# Side-chain swaps in a minibinder against COQ4

The target was the ubiquinone biosynthesis protein COQ4 from Bacteroidota.

Target sequence: MYKRIIDLRSRLLVYLTHHLALPVLRIIRKPQVFPYSKKQLLHFPPGTLGRDLVEMLEQNEFELLTHYAKHDMKHIILGYPTTDEGEVSLQAFMLGNRHLSFPVISTILYGIATMPEYWKAFYKAYRRGRKSATISHWQWFEIVHQPTHLLRQNLQNK

Starting binder sequence: SSLRDRIRKRLPSLGPAHLFSGYLALLAFKLSKPPFGYTPEEQRELGDRLSEALVEFVRNGKDFSPFDDFSDEELEVFAMVFFSSAD

A model of the two together, with the target as the first chain:
């Protein structure tokens, strides 16, 4: 392998990583930690986002990670599966939904480069995000008490 | 259950797209302002160790053992950098 090409690739990766470091700095400085346990969520009324969250976690034998709960809730609200192409589609939706962040960009670039069979699905998810209400500013830790179907209706409300 | 146990059980469920994005987040962590009282050198070294553990995890069929030698504090940093970056 060419040493000069490896060196340039490494410098480019470091440069791109530094440019995209802003979300990591925000997370490190004051992380938002999900305030509910699985036990508390199991007591939520059926059909609420919080109850759907813990049921999804148990059905898939996942553990609740408080640093990842918002992402898990996005899967529930948006309906994208936890498959690799579903994760890329979720981030394509978020890009169309006017949310620009390090994970949005990096995940989409990975999907474009490695999953050409799903490009149409990614574009469709992007378009759906453009047509949907902006969700990045939702109070994600407060809406856990609301019925999932009402939240999905709000997604369609411009 | 402990944070270590929760990470051990959740990390294998992640596909290549998340693993790639999280790996880049660990590289960005090495270049960011030091958190939680770390010096820049300590943070770079922790980021190197976490990145190497993640690569080994992937290469070994998603075996968690490369993370066994991290403290609970170091795994909290991993969770904040790797999992919160998926938001």
């Amino acid at each position: 392998m060419y040493k000069r090409i490896i060196d340039l690739r490494s410098r480019l990766l470091v440069y791109l990583t530094h440019h995209l470091a802003l979300p990591v700095l925000r997370i490190i400085r004051k992380p938002q930690v999900f305030p509910y346990s699985k036990k508390q969520l199991l007591h939520f009324p059926p059909g609420t986002l919080g109850r759907d969250l813990v049921e999804m976690l148990e059905q898939n034998e996942f553990e609740l990670l408080t640093h990842y709960a918002k992402h898990d809730m996005k899967h529930i609200i948006l309906g994208y599966p936890t498959t690799d192409e579903g994760e890329v589609s979720l981030q394509a939706f978020m890009l169309g939904n006017r949310h620009l962040s390090f994970p949005v960009i990096s995940t989409i670039l990975y999907g474009i480069a490695t999953m050409p069979e799903y490009w149409k699905a990614f574009y469709k998810a992007y378009r759906r995000g453009r047509k949907s209400a902006t969700i990045s500013h939702w109070q994600w830790f407060e809406i856990v008490h609301q019925p999932t179907h009402l939240l999905r209706q709000n997604l369609q409300n411009k | 259950s402990s944070l270590r146990d929760r990470i051990r059980k959740r990390l294998p469920s992640l596909g290549p797209a998340h693993l790639f994005s999280g790996y880049l987040a660990l590289l960005a962590f090495k270049l960011s302002k030091p958190p939680f009282g770390y010096t820049p050198e300590e943070q770079r070294e922790l980021g190197d160790r976490l990145s190497e553990a993640l690569v080994e995890f992937v290469r070994n069929g998603k075996d968690f053992s490369p993370f066994d030698d991290f403290s609970d504090e170091e795994l909290e940093v991993f969770a904040m950098v790797f999992f919160s970056s998926a938001d």

All structures here were computed rather than measured, so every effect on binding is a prediction.

1. Swapping binder arginine 6 to phenylalanine and alanine 25 to isoleucine weakened the modelled interaction relative to the template, the best design so far (here the starting binder). Phe6 lay against target Glu63 and Leu65 as arginine had, but offered the glutamate no positive charge. Ile25 kept target Phe102 and added Leu25, while binder Arg10 and Leu14 lost touch with target Leu65 and Tyr68, respectively. Neither swap was kept.

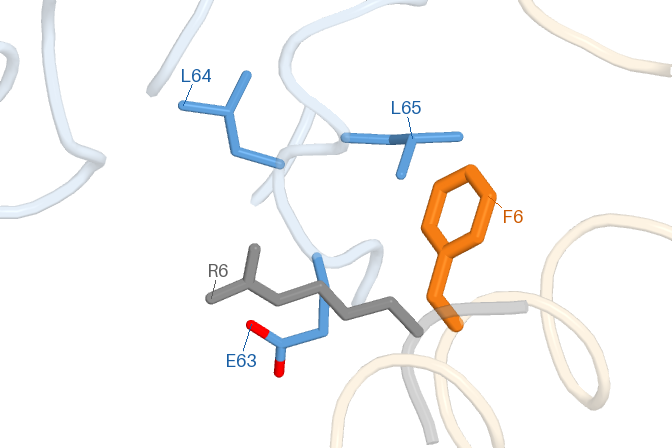
Binder arginine 6 (gray) to phenylalanine (orange), with target Glu63, Leu64 and Leu65 in blue. Dashes in these pictures mark polar contacts in a single prediction; a bond that most other predictions lack is treated as absent in the text.

2. With leucine 3 changed to alanine and leucine 31 to isoleucine, the modelled interaction got weaker. Binder Leu3 had only grazed target Leu65, and alanine made no lasting contact. At position 31, the side chain moved from target Thr17 to Pro23. Isoleucine branches close to the backbone and suits helices less well than leucine, but either swap could have caused the decline.

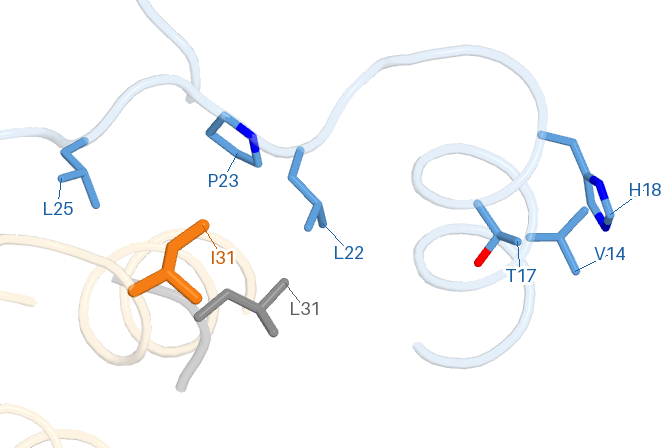
Binder leucine 31 to isoleucine, near target Thr17, His18 and Pro23.

3. Changing methionine 80 to alanine left the modelled interaction about the same. In the binder's fifth helix, methionine had rested against target Pro31 and His67. Alanine reached only Pro31, while binder Phe83 picked up His67. The long side chain therefore seemed dispensable, although removing it brought no gain and the template stayed as it was.

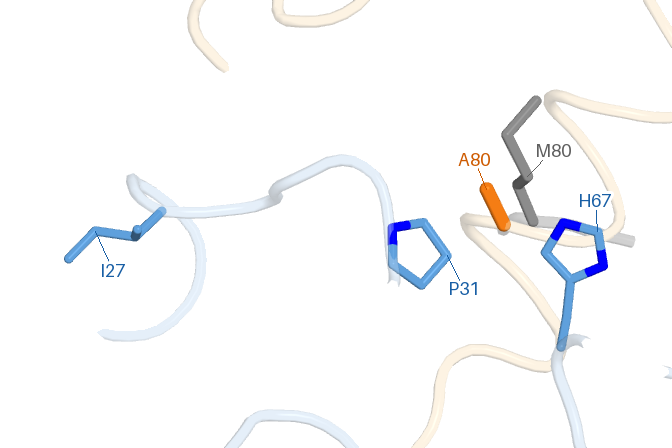
Binder methionine 80 to alanine, with target Ile27, Pro31 and His67.

4. Serine 13 to asparagine, combined with alanine 25 to isoleucine, made little difference to the modelled interaction. Asn13 kept serine's contact with target Phe62, and Ile25 met target Pro103 in place of Phe102. Binder Ala86 lost backbone hydrogen bonds, while its neighbor Asp87 gained bonds to target His71 and His99. The tolerance of Ile25 here suggested that Phe6 had been the more harmful swap in variant 1.

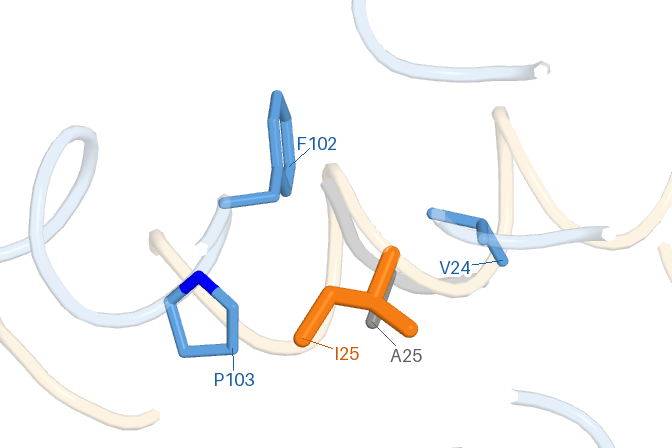
Binder alanine 25 to isoleucine, beside target Val24, Phe102 and Pro103.

5. When arginine 10 and serine 13 were both swapped to alanine, the modelled interaction became much weaker. From the binder's first helix, Arg10 had formed a salt bridge with target Asp72 while lying against Phe62, Leu65 and Tyr68. Ala10 retained only Leu65, whereas Ala13 still touched target Phe62. Losing arginine's charge and reach was thus the likelier cause, though the swaps were not tested separately.

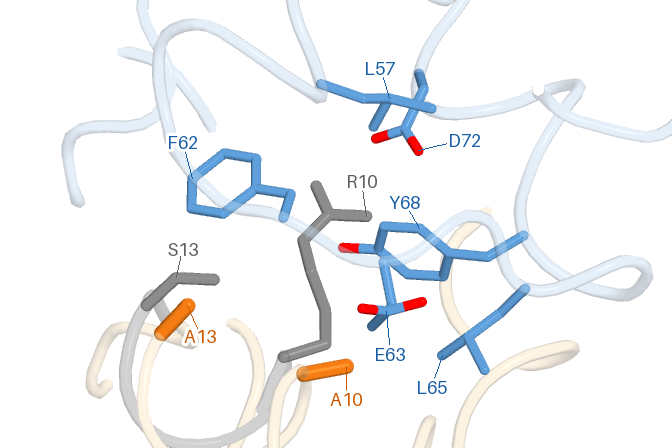
Binder arginine 10 and serine 13 to alanine, with target Phe62, Leu65, Tyr68 and Asp72.

6. The single swap of arginine 6 to tyrosine greatly weakened the modelled interaction. Tyrosine stayed against target Glu63 but lost Leu65, and binder Arg10 also came away from that leucine. Taken with variant 1, this suggested that a rigid aromatic ring fitted this target loop less well than a long, flexible arginine.

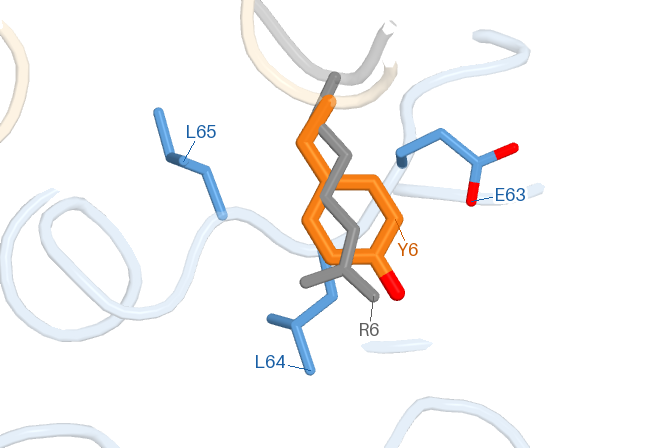
Binder arginine 6 to tyrosine, alongside target Glu63, Leu64 and Leu65.

7. A variant carrying glutamate 76 to threonine and aspartate 87 to glutamine showed essentially no change in the modelled interaction. Thr76 gave up glutamate's hydrogen bond to target His67. At the binder's C terminus, Gln87 bonded to the backbone of target His67, Ala69 and Lys70 instead of His71, and kept the link to Lys74. Gains and losses may have cancelled, and the starting binder remained the template.

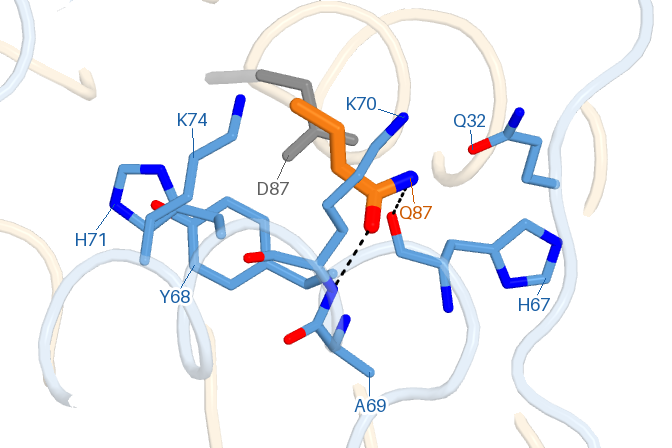
Binder aspartate 87 to glutamine, among target His67, Ala69, Lys70, His71 and Lys74.

8. Swapping serine 13 to isoleucine and valine 81 to phenylalanine gave a weaker modelled interaction. Ile13 touched target Phe62 just as serine had, and position 81 merely traded a glancing contact with target Val24 for one with Ile28. Binder Leu14 and Pro35 lost their respective contacts with target Tyr68 and Ile28. The added hydrophobic bulk apparently found little new surface to cover.

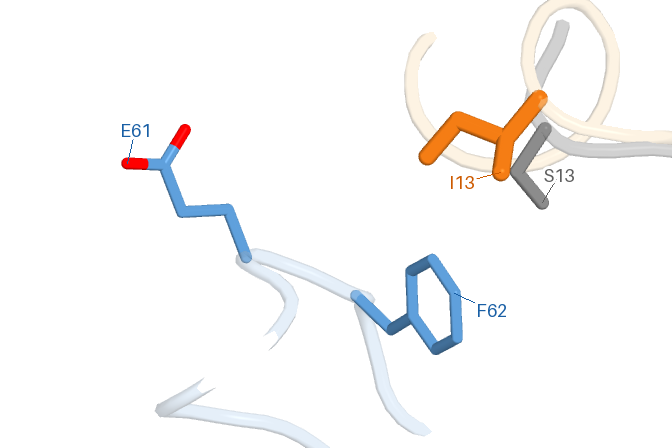
Binder serine 13 to isoleucine, next to target Glu61 and Phe62.

9. With leucine 31 changed to lysine and alanine 86 to leucine, the modelled interaction got stronger. Lys31 left target Thr17 and only brushed His18. Leu86 kept the contact with target Tyr68 and the backbone hydrogen bond to His71, but lost alanine's packing against His71 and its bond to Gln91. Elsewhere, binder Ser21 gained hydrogen bonds to the side chain and backbone of target Thr107. The benefit may have come from that indirect adjustment, and neither swap could be credited alone. This variant became the template.

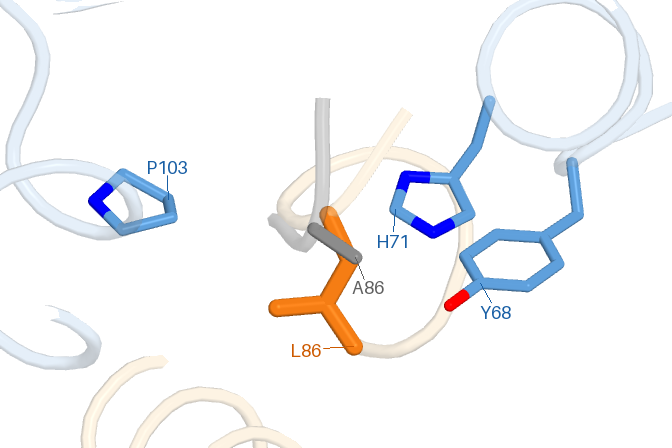
Binder alanine 86 to leucine, with target Tyr68, His71 and Pro103.

10. After methionine 80 was swapped to glutamine, the modelled interaction held steady. In the new template, Met80 touched target Lys30 and Pro31, and glutamine kept only the proline. As with alanine in variant 3, a contact disappeared at no clear cost, implying that this position contributed little. The template retained methionine.

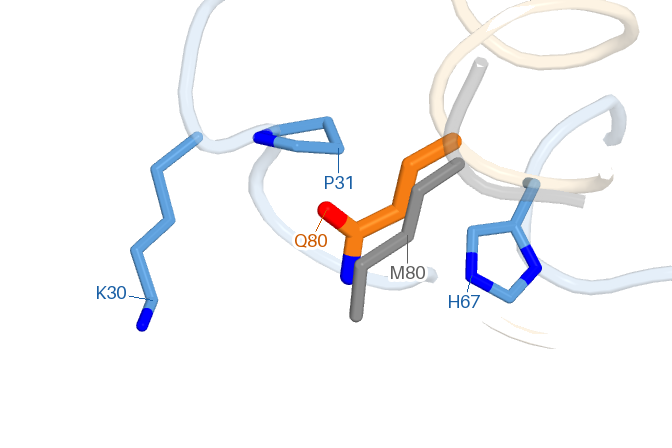
Binder methionine 80 to glutamine, near target Lys30, Pro31 and His67.

11. Isoleucine 7 to glutamate, together with serine 32 to asparagine, made the modelled interaction far weaker. Position 7 only skimmed target Leu65 before and after, while Asn32, in a binder loop, lost serine's contact with target Ile28. Binder Asp87 also lost its packing against target His67 and Tyr68 and its bond to the Lys70 backbone. A charge in place of hydrophobic Ile7 might have disturbed the binder's own fold, but the contacts did not establish this.

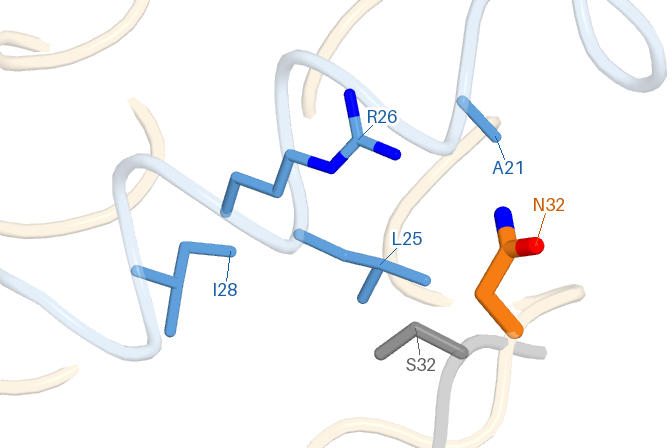
Binder serine 32 to asparagine, with target Ala21, Leu25, Arg26 and Ile28.

12. Changing arginine 6 to lysine and phenylalanine 29 to arginine weakened the modelled interaction. Lys6 touched target Glu63 and added Leu65, while position 29 had little contact with the target in either form. However, binder Lys9 stopped packing against target Glu63, and binder Ser21 lost its bonds to target Thr107. Keeping a positive charge at position 6 did not protect this variant, although Arg29 could equally have been responsible.

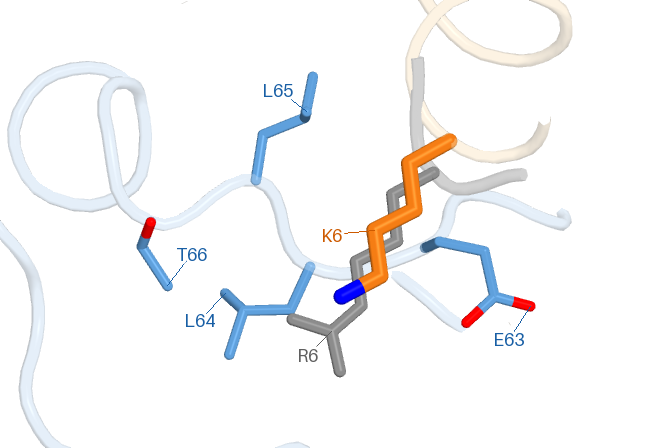
Binder arginine 6 to lysine, beside target Glu63, Leu64, Leu65 and Thr66.

13. Alanine 17 to isoleucine, on its own, left the modelled interaction much weaker. Ala17, early in the binder's second helix, had sat against target Tyr110. Isoleucine also reached target Thr107, but binder Ser21 lost its hydrogen bonds to that threonine, and binder Pro16 came off target Tyr110. The branched side chain probably acted as a wedge where alanine had let the helix lie close.

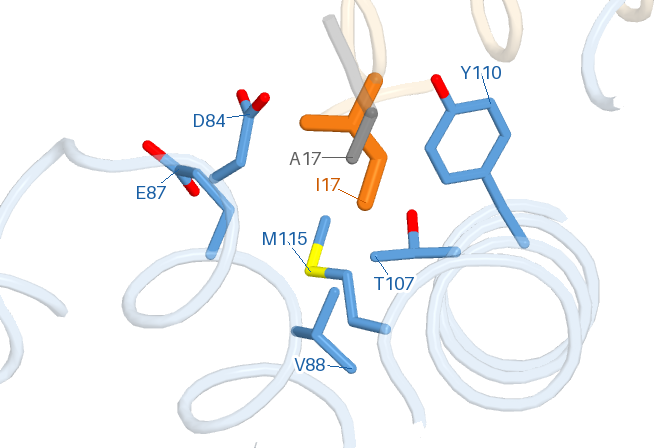
Binder alanine 17 to isoleucine, among target Asp84, Glu87, Thr107 and Tyr110.

14. When phenylalanine 20 was swapped to leucine, the modelled interaction weakened. The phenyl ring had contacted target Leu13 and Tyr110, whereas leucine scarcely reached Tyr110. Binder Ser21 also lost its bond to the backbone of target Thr107. Hydrophobic character alone seemed insufficient here, and the ring's reach and flat face probably mattered.

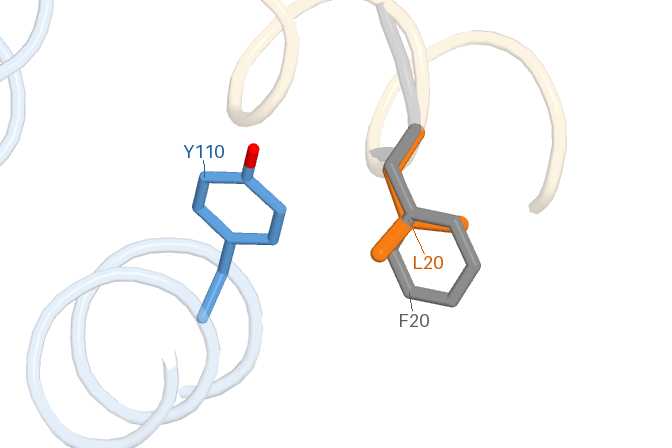
Binder phenylalanine 20 to leucine at target Tyr110, with the old binder superimposed on the new pose.

15. Swapping histidine 18 to methionine strengthened the modelled interaction. In the binder's second helix, His18 had hydrogen-bonded to target Tyr68 and lain against His71 and Glu87. Methionine kept only Glu87, so the contacts did not explain the gain. One possibility was that a flexible, nonpolar side chain cost less to bury than a polar ring, outweighing the lost hydrogen bond. Met18 joined Lys31 and Leu86 in the template.

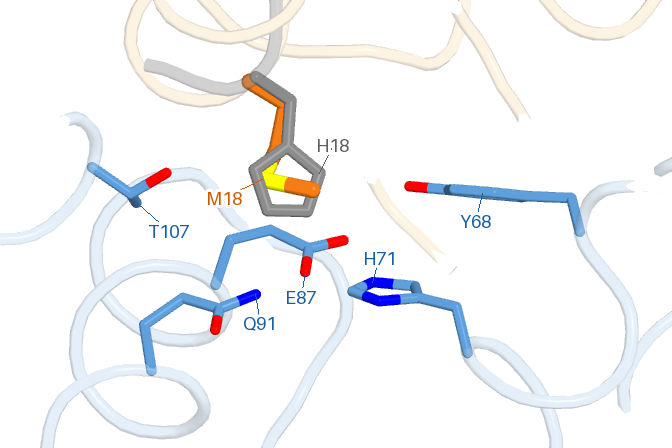
Binder histidine 18 to methionine, with target Tyr68, His71 and Glu87.

16. Proline 16 to alanine, paired with alanine 28 to phenylalanine, left the modelled interaction essentially unchanged. Ala16 stayed against target Tyr110 and formed a backbone hydrogen bond to Asp84, where proline had simply packed. Ala28 had made no persistent contact, whereas Phe28 reached target Thr17, Leu22, Leu25 and Phe102. The contacts did not reveal why this broader footprint brought no net gain, and neither swap was carried forward.

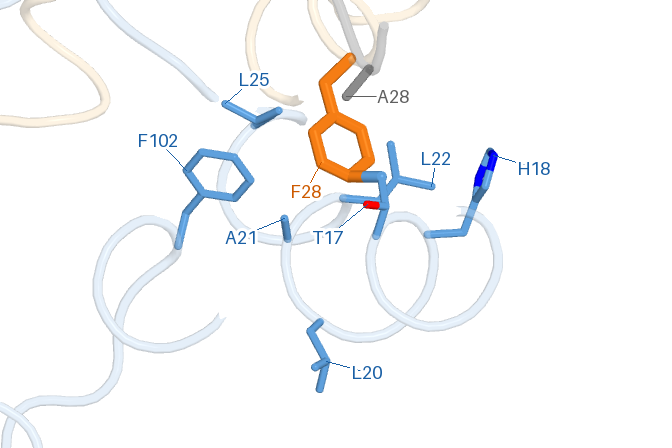
Binder alanine 28 to phenylalanine, near target Thr17, Leu22, Leu25 and Phe102.

17. Changing phenylalanine 83 to tyrosine had no clear effect on the modelled interaction. The ring, in the binder's fifth helix, remained against target Leu65 and Tyr68 but lost His67, and its new hydroxyl formed no hydrogen bond with the target. Either aromatic residue appeared able to cover this patch, and the template kept phenylalanine.

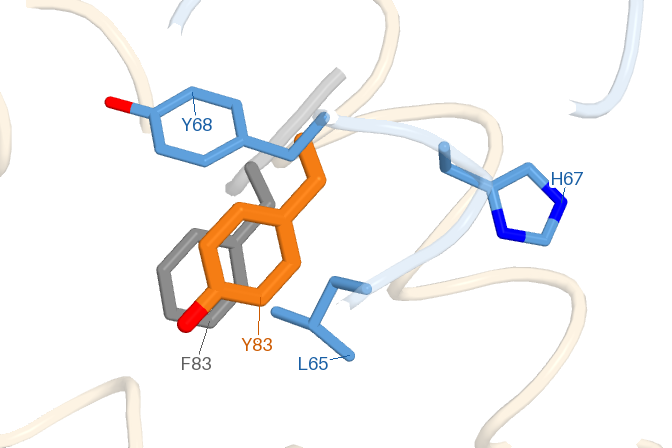
Binder phenylalanine 83 to tyrosine, with target Leu65, His67 and Tyr68.

18. With arginine 10 swapped to leucine and leucine 86 to methionine, the modelled interaction became far weaker. Leu10 preserved contact with target Leu65 and Tyr68 but lost Phe62 and the salt bridge to Asp72. Met86 kept leucine's contacts and added target Pro103, while binder Ser21 lost its bond to the backbone of target Thr107. As in variant 5, removal of Arg10 was the likelier cause, suggesting that nonpolar packing could not substitute for its charged tip.

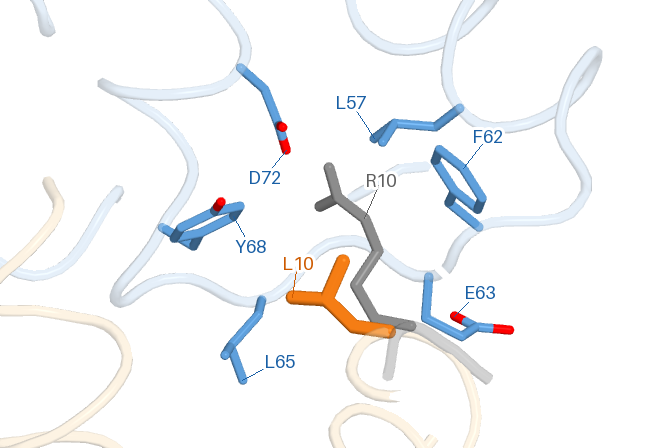
Binder arginine 10 to leucine, among target Phe62, Leu65, Tyr68 and Asp72.

The best design overall was variant 15, which combined histidine 18 to methionine, leucine 31 to lysine and alanine 86 to leucine. Its modelled interaction was much stronger than that of the starting binder, and its interface was predicted with confidence.

Final binder sequence: SSLRDRIRKRLPSLGPAMLFSGYLALLAFKKSKPPFGYTPEEQRELGDRLSEALVEFVRNGKDFSPFDDFSDEELEVFAMVFFSSLD

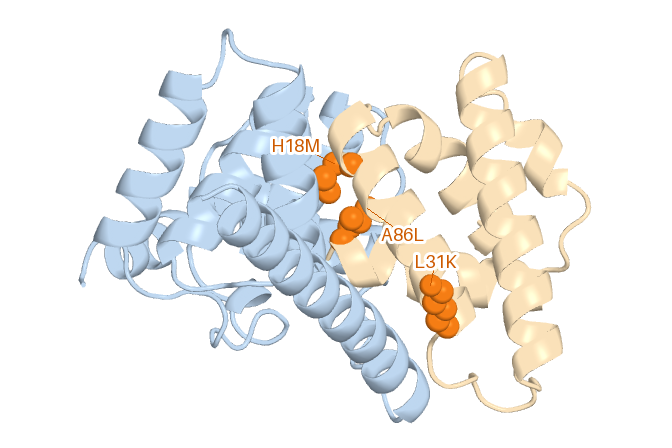
The whole final complex, with the target pale blue, the binder pale orange and the side chains that differ from the start as orange spheres.

The predictions favored a binder whose first helix met the target's Phe62 to Asp72 stretch with long, positively charged side chains. Binder Arg10 paired with target Asp72 while covering Phe62, Leu65 and Tyr68, and binder Arg6 and Lys9 lay against target Glu63. On the binder's second helix, they favored a small Ala17 and an aromatic Phe20 against target Tyr110, and methionine over histidine at position 18. Binder Ser21 was never swapped, but its hydrogen bonds to target Thr107 appeared with one predicted gain and were lost, wholly or partly, in several declines.

Near the binder's C terminus, the favored arrangement placed an aromatic residue at 83 and Leu86 against target Tyr68, with a polar residue at 87 bonding to the target backbone. Leu86 was supported only in combination with Lys31, and binder position 80 tolerated both small and polar replacements. The predictions argued against an aromatic ring at binder position 6, extra bulk at 17, a smaller side chain at 20 and, on the evidence of paired swaps, removing Arg10. Added contacts alone did not ensure a stronger modelled interaction.